HigB-1 is a bacterial toxin, the toxic partner of a toxin–antitoxin pair.

Target sequence: MILSFKDKRTEQIREGRATRMDAALQRKAQLKLRYIAVAIDVNDLRSPPGNRLEKLTGDRKGTYSIRVNQQYRSCFRWTPQGAKEVEFTDYH

Starting nanobody (VHH) sequence: QVQLQESGGGLVQAGGSLRLSCAVSGISASRFSNYWYRQAPGKQRELVAIIYITGNIAYADSAKGRFTISRDNTKNTVYLQMDNLKPEDTAVYYCNASRRDDEYWGQGTQVTVSS

The site on the toxin combined helix residues (Arg14, Arg27, Arg34, Tyr35, Val38, Asp44, Arg46 and Pro49) with loop residues (Ala39, Ile40, Asp41, Ser47 and Pro48). Numbering runs sequentially along each chain and follows no antibody scheme.

All structures and binding outcomes here were predicted from models of the complex, and none was measured. Each round made substitutions in the incumbent, the best design so far, and was compared with it. The first incumbent was the starting nanobody, which had no reliably predicted position on the toxin.

Round 1 put valine in place of the binder's Tyr35 in CDR1, along with leucine in place of Tyr52, proline in place of Ile57 and methionine in place of Tyr59 in CDR2. Computed binding went down. The binder had given up aromatic rings and their hydrogen-bonding hydroxyls, but neither version docked convincingly, so no particular contact could be blamed.

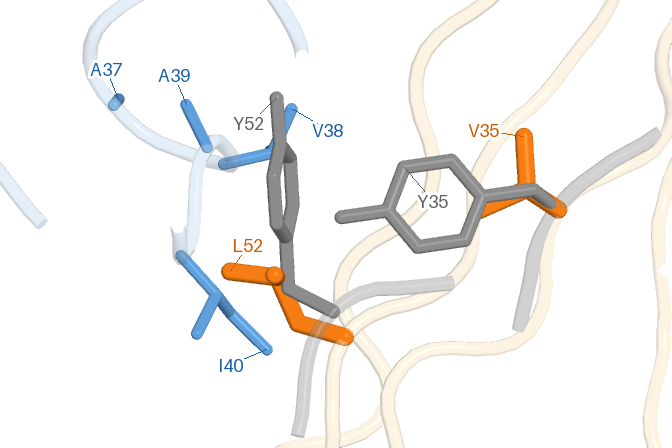
Leucine in place of binder Tyr52 and valine in place of binder Tyr35 near target Ala37, Val38, Ala39 and Ile40, with the old binder laid onto the new pose (old side chains gray, new ones orange, target residues blue). Each close-up shows one of several predicted models, with close polar atoms joined by dashes; some don't hold up in repeat predictions, and the text doesn't count them.

In round 2, serine in place of Arg100 in CDR3 was expected to reduce affinity. Removing a positive charge might seem sensible opposite an arginine-rich site, yet on its own it left the binder's placement uncertain.

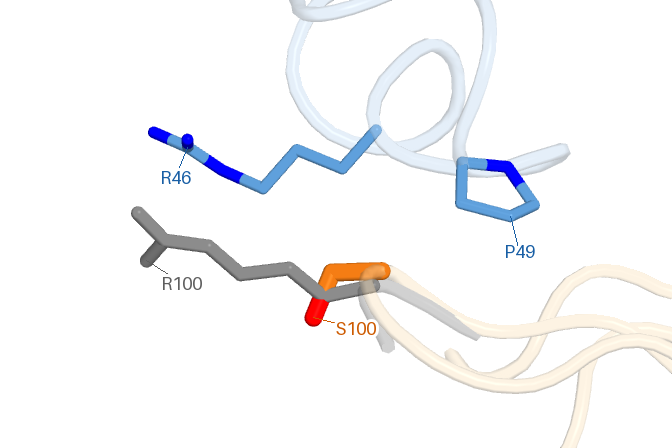
Serine in place of binder Arg100, with target Arg46 and Pro49.

Round 3 combined serine in place of the binder's Tyr35, aspartate in place of Thr54 in CDR2, and aspartate in place of Ser98 and lysine in place of Arg100 in CDR3. The modelled interface deteriorated. This set added negative charge and removed a ring, with no trustworthy pose to show which mattered.

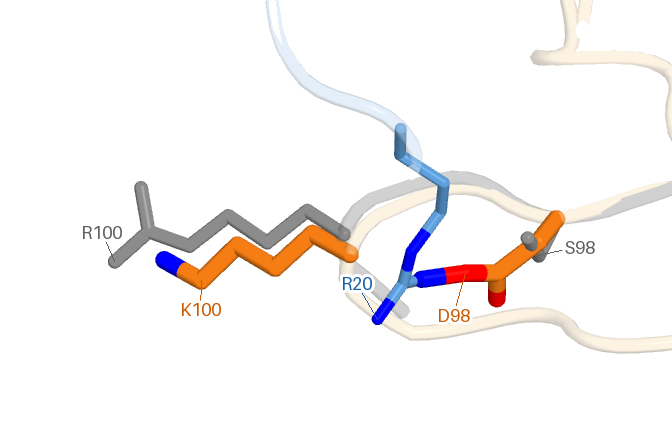
Aspartate in place of binder Ser98 and lysine in place of Arg100 near target Arg20, with the old binder laid onto the new pose.

Round 4 paired serine in place of Arg100 with aspartate in place of Glu103, both in CDR3, and computed binding fell. Shortening the acidic side chain did not rescue the serine substitution, and the docking remained unresolved.

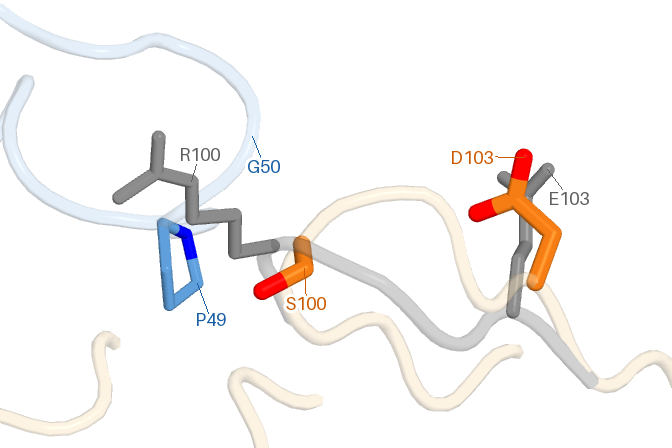
Serine in place of binder Arg100 and aspartate in place of Glu103 near target Pro49 and Gly50, with the old binder laid onto the new pose.

With arginine in place of Ile50 in CDR2 and serine in place of Asp101 in CDR3, round 5 was expected to reduce affinity. Both substitutions made the binder more positive, possibly a poor match for a basic site, though there were no dependable contacts to confirm this.

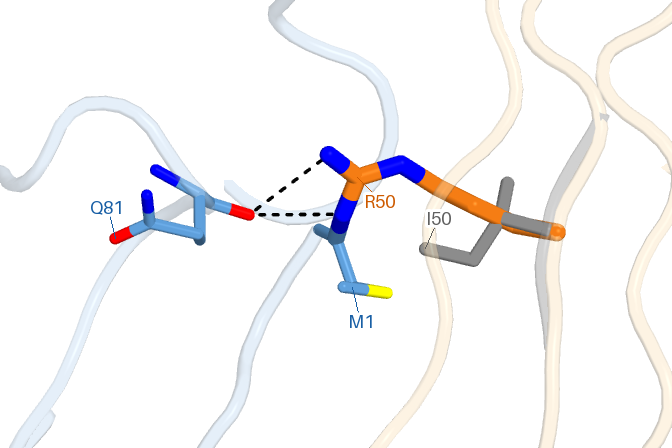
Arginine in place of binder Ile50 near target Met1 and Gln81, with the old binder laid onto the new pose.

Round 6 introduced glutamine in place of Thr54 and, in CDR3, lysine in place of Arg99, tyrosine in place of Arg100 and lysine in place of Asp102. Computed binding went down. CDR3 stayed bulky and became no less basic, and the binder still found no settled position.

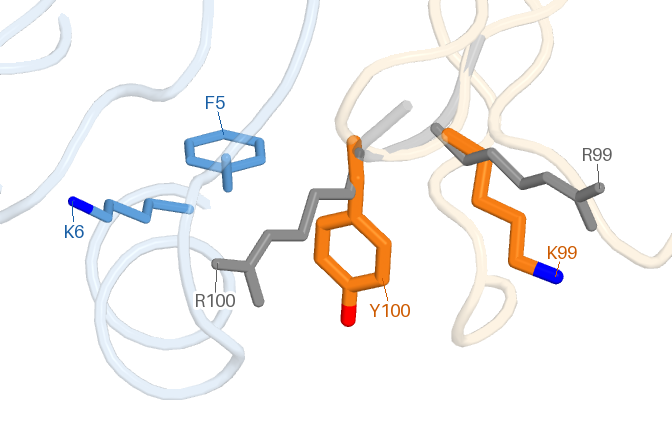
Tyrosine in place of binder Arg100 and lysine in place of Arg99 near target Phe5 and Lys6, with the old binder laid onto the new pose.

In round 7, CDR2 received phenylalanine in place of Thr54 and proline in place of Asn56, and the modelled interface worsened. Neither new side chain can form ordinary hydrogen bonds, and proline also constrains the backbone. The pose was too uncertain to separate these effects.

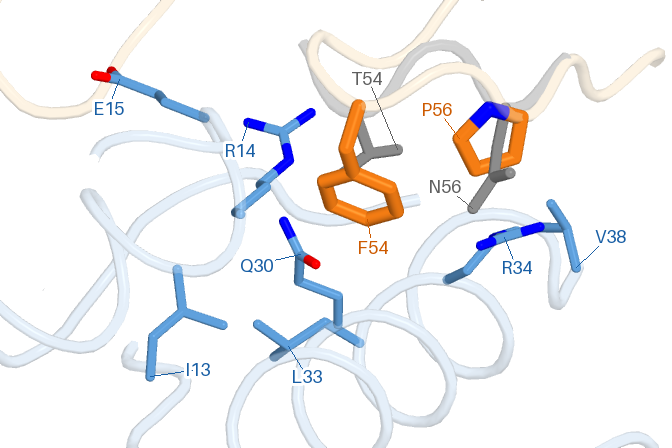
Proline in place of binder Asn56 and phenylalanine in place of Thr54 near target residues including Arg14, Arg34 and Val38, with the old binder laid onto the new pose.

Round 8 tested threonine in place of the binder's Tyr35 by itself. It was expected to reduce affinity. Threonine keeps a hydroxyl but lacks the ring and reach of tyrosine, which may have mattered, although neither model offered reliable contacts.

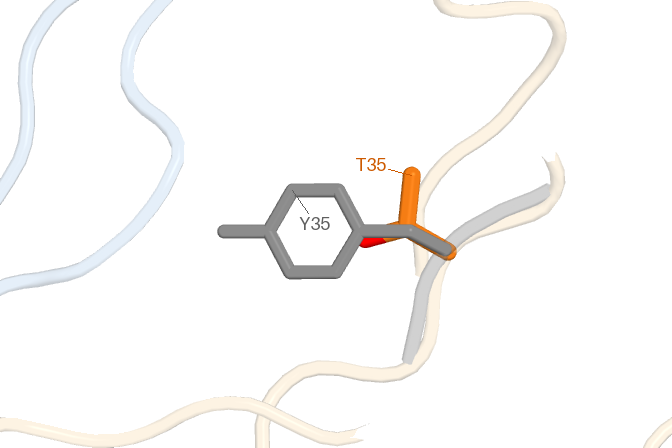
Threonine in place of binder Tyr35, with the old binder laid onto the new pose and no target residue close enough to draw.

Round 9 put tryptophan in place of the binder's Tyr35 and leucine in place of Ala58 in CDR2. Computed binding dropped, and the placement was again doubtful. Tyrosine had now outperformed smaller and larger replacements, but only the threonine had been tested alone. The starting nanobody remained the incumbent.

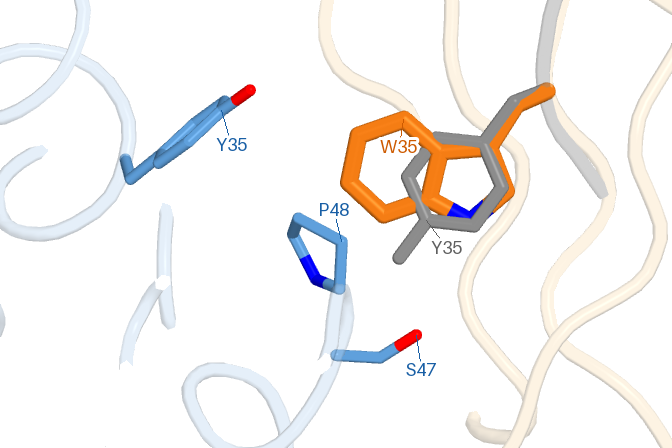
Tryptophan in place of binder Tyr35 near target Tyr35, Ser47 and Pro48, with the old binder laid onto the new pose.

Round 10 brought serine in place of Thr54 in CDR2, with threonine in place of Arg99, serine in place of Arg100 and glutamate in place of Asp101 in CDR3. The modelled interface improved, and this design became the incumbent.

A credible pose now appeared. Binder Ser100 rested against target Arg46, while binder Thr99 grazed the target's stretch from Arg46 to Pro49. Binder Glu101 lay lightly against target Pro49, and binder Ser54 just reached target Asp44. Exchanging the long, positive arginines for small polar residues plausibly let CDR3 approach Arg46 with less crowding and repulsion. No single substitution could claim the gain, however, and Ser100 alone had lowered computed binding in round 2.

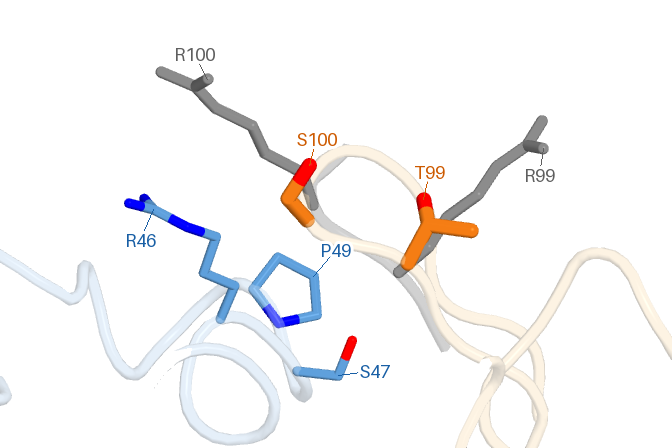
Threonine in place of binder Arg99 and serine in place of Arg100, with target Arg46, Ser47 and Pro49.

In round 11, tyrosine in place of Ser33 in CDR1 sent computed binding sharply down. The serine had made light contact with target Ser47, and with tyrosine the binder lost its defined pose. A lightly touching residue need not have spare room around it, and the ring was probably too large for this spot.

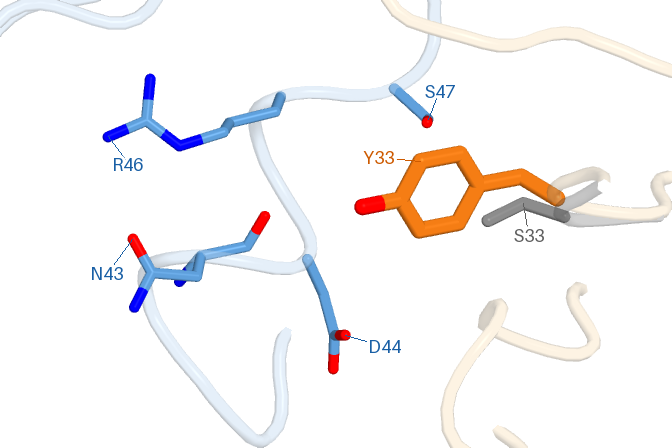
Tyrosine in place of binder Ser33 near target Asn43, Asp44, Arg46 and Ser47, with the variant laid onto the earlier design's pose.

Round 12, with arginine in place of Tyr52 in CDR2, was expected to reduce affinity greatly. The tyrosine had packed against target Asp44. Arginine might in principle have formed a salt bridge there, but the model could no longer place the binder with confidence. The flat ring seemed to supply a fit that a flexible, charged chain could not.

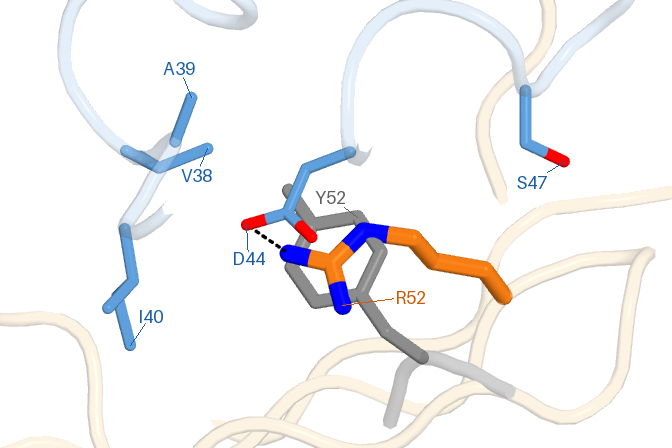
Arginine in place of binder Tyr52, with target Val38, Ala39, Ile40, Asp44 and Ser47.

Round 13 put arginine in place of Asp102 in CDR3. Computed binding went up, and the substitution was carried into a new incumbent. Old and new side chains alike only brushed target Pro49, and the packing of binder framework residue Tyr37 against target Tyr35 was lost, so the contacts did not explain the gain. The result did show that positive charge was acceptable in this part of CDR3.

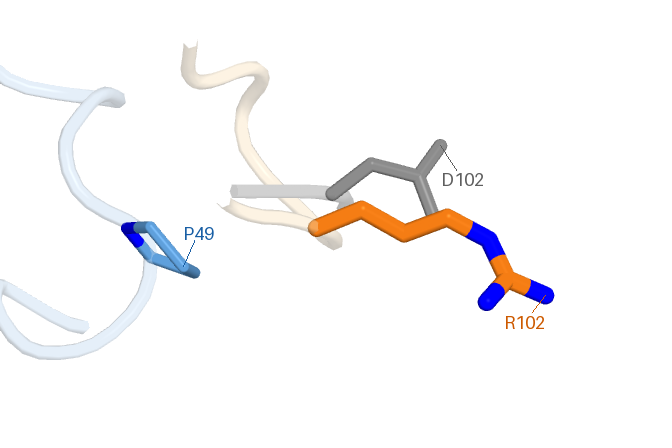
Arginine in place of binder Asp102, with target Pro49.

In round 14, phenylalanine went in place of Ser54, and the modelled interface deteriorated severely. In the incumbent, this CDR2 serine formed a hydrogen bond to target Asp44, whereas the variant had no dependable pose. Phenylalanine removed the hydroxyl and offered a bulky hydrophobic ring to a carboxylate, a likely cause of the loss.

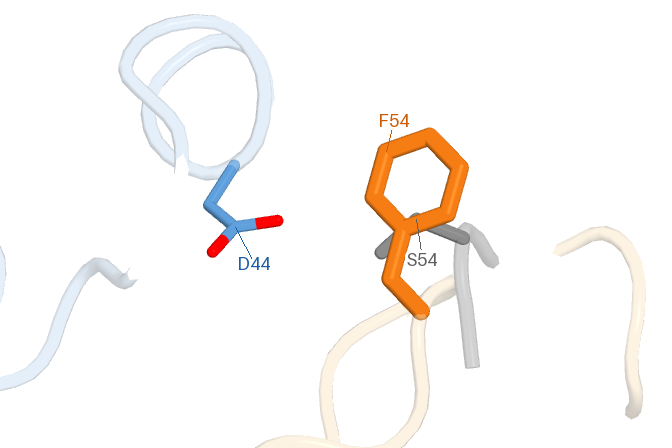
Phenylalanine in place of binder Ser54, with target Asp44.

Round 15 spanned all three CDRs, with asparagine in place of Ser33, phenylalanine in place of Ile50, tryptophan in place of Glu101 and isoleucine in place of Arg102. Computed binding fell steeply. In the incumbent, Ser33 was hydrogen-bonded to target Ser47, Ile50 skimmed target Tyr35 and Val38, and Glu101 and Arg102 sat at the edge of target Pro49. The variant lost that defined arrangement. Added bulk at position 33 would fit the lesson of round 11, but any of the substitutions could have been responsible.

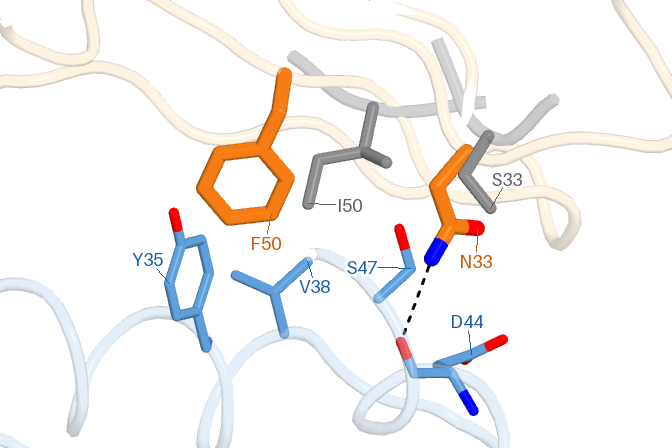
Asparagine in place of binder Ser33 and phenylalanine in place of Ile50, with target Tyr35, Val38, Asp44 and Ser47.

Round 16 placed tyrosine in place of Phe32 and isoleucine in place of Asn34, both in CDR1. The pair was expected to enhance affinity and was kept. Neither position touched the target consistently, before or after. They flank binder Ser33, and position 34 also adjoins binder Tyr35, so they may have steadied the loop, but the contacts gave no direct explanation.

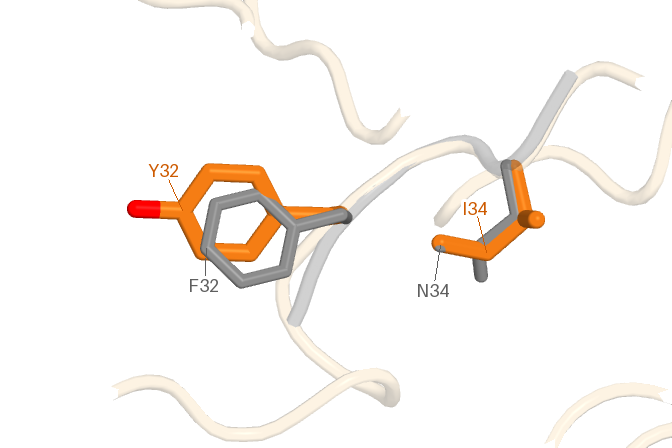
Tyrosine in place of binder Phe32 and isoleucine in place of Asn34, with no target residue close enough to draw.

The round 16 design was the best overall, carrying the substitutions of rounds 10, 13 and 16. Its computed binding was far above that of the starting nanobody, though its interface was predicted with only moderate confidence.

Final sequence: QVQLQESGGGLVQAGGSLRLSCAVSGISASRYSIYWYRQAPGKQRELVAIIYISGNIAYADSAKGRFTISRDNTKNTVYLQMDNLKPEDTAVYYCNASTSEREYWGQGTQVTVSS

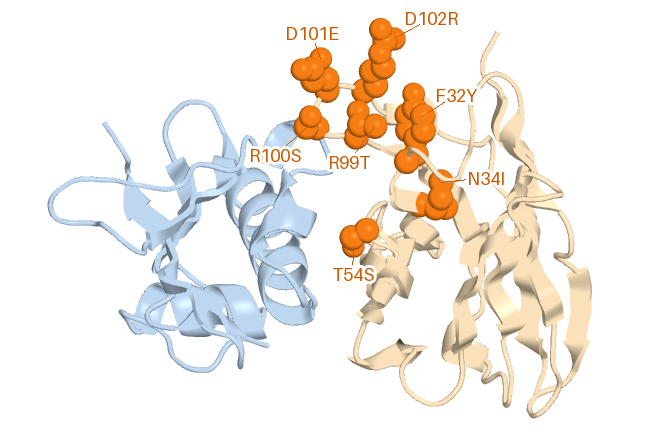
The whole final complex, with the target pale blue, the binder pale orange and the side chains that differ from the start as orange spheres.

The predictions favored a binder that met the target's Asp44 and Ser47 with well-placed hydrogen-bonding groups and laid tyrosine rings alongside. In CDR1, this meant a small Ser33 bonding to target Ser47. It also meant keeping binder Tyr35, which bonded to both the side chain and backbone of Ser47 while packing against that residue and target Tyr35 and Pro48. In CDR2, Ser54 and Asn56 formed hydrogen bonds to target Asp44, Tyr52 packed against it, and the small Ala58 met target Val38.

In CDR3, the models favored small polar residues at positions 98 to 100, with Ser98 against target Pro48 and Ser100 against target Arg46. Longer charged residues suited positions 101 to 103, where Glu103 packed against target Pro49. The framework also contributed, although it was never varied: binder Tyr37 formed a hydrogen bond to target Tyr35, Leu47 packed against the same residue, and Gln44 lay against target Arg27.

The clearest things to avoid were aromatic bulk at binder positions 33 and 54 and arginine at position 52, each of which alone caused a large predicted loss. Replacing binder Tyr35 was also disfavored, on less certain structural evidence. Beyond these, the predictions favored keeping the round 10 substitutions together, along with Arg102 and the pairing of Tyr32 with Ile34.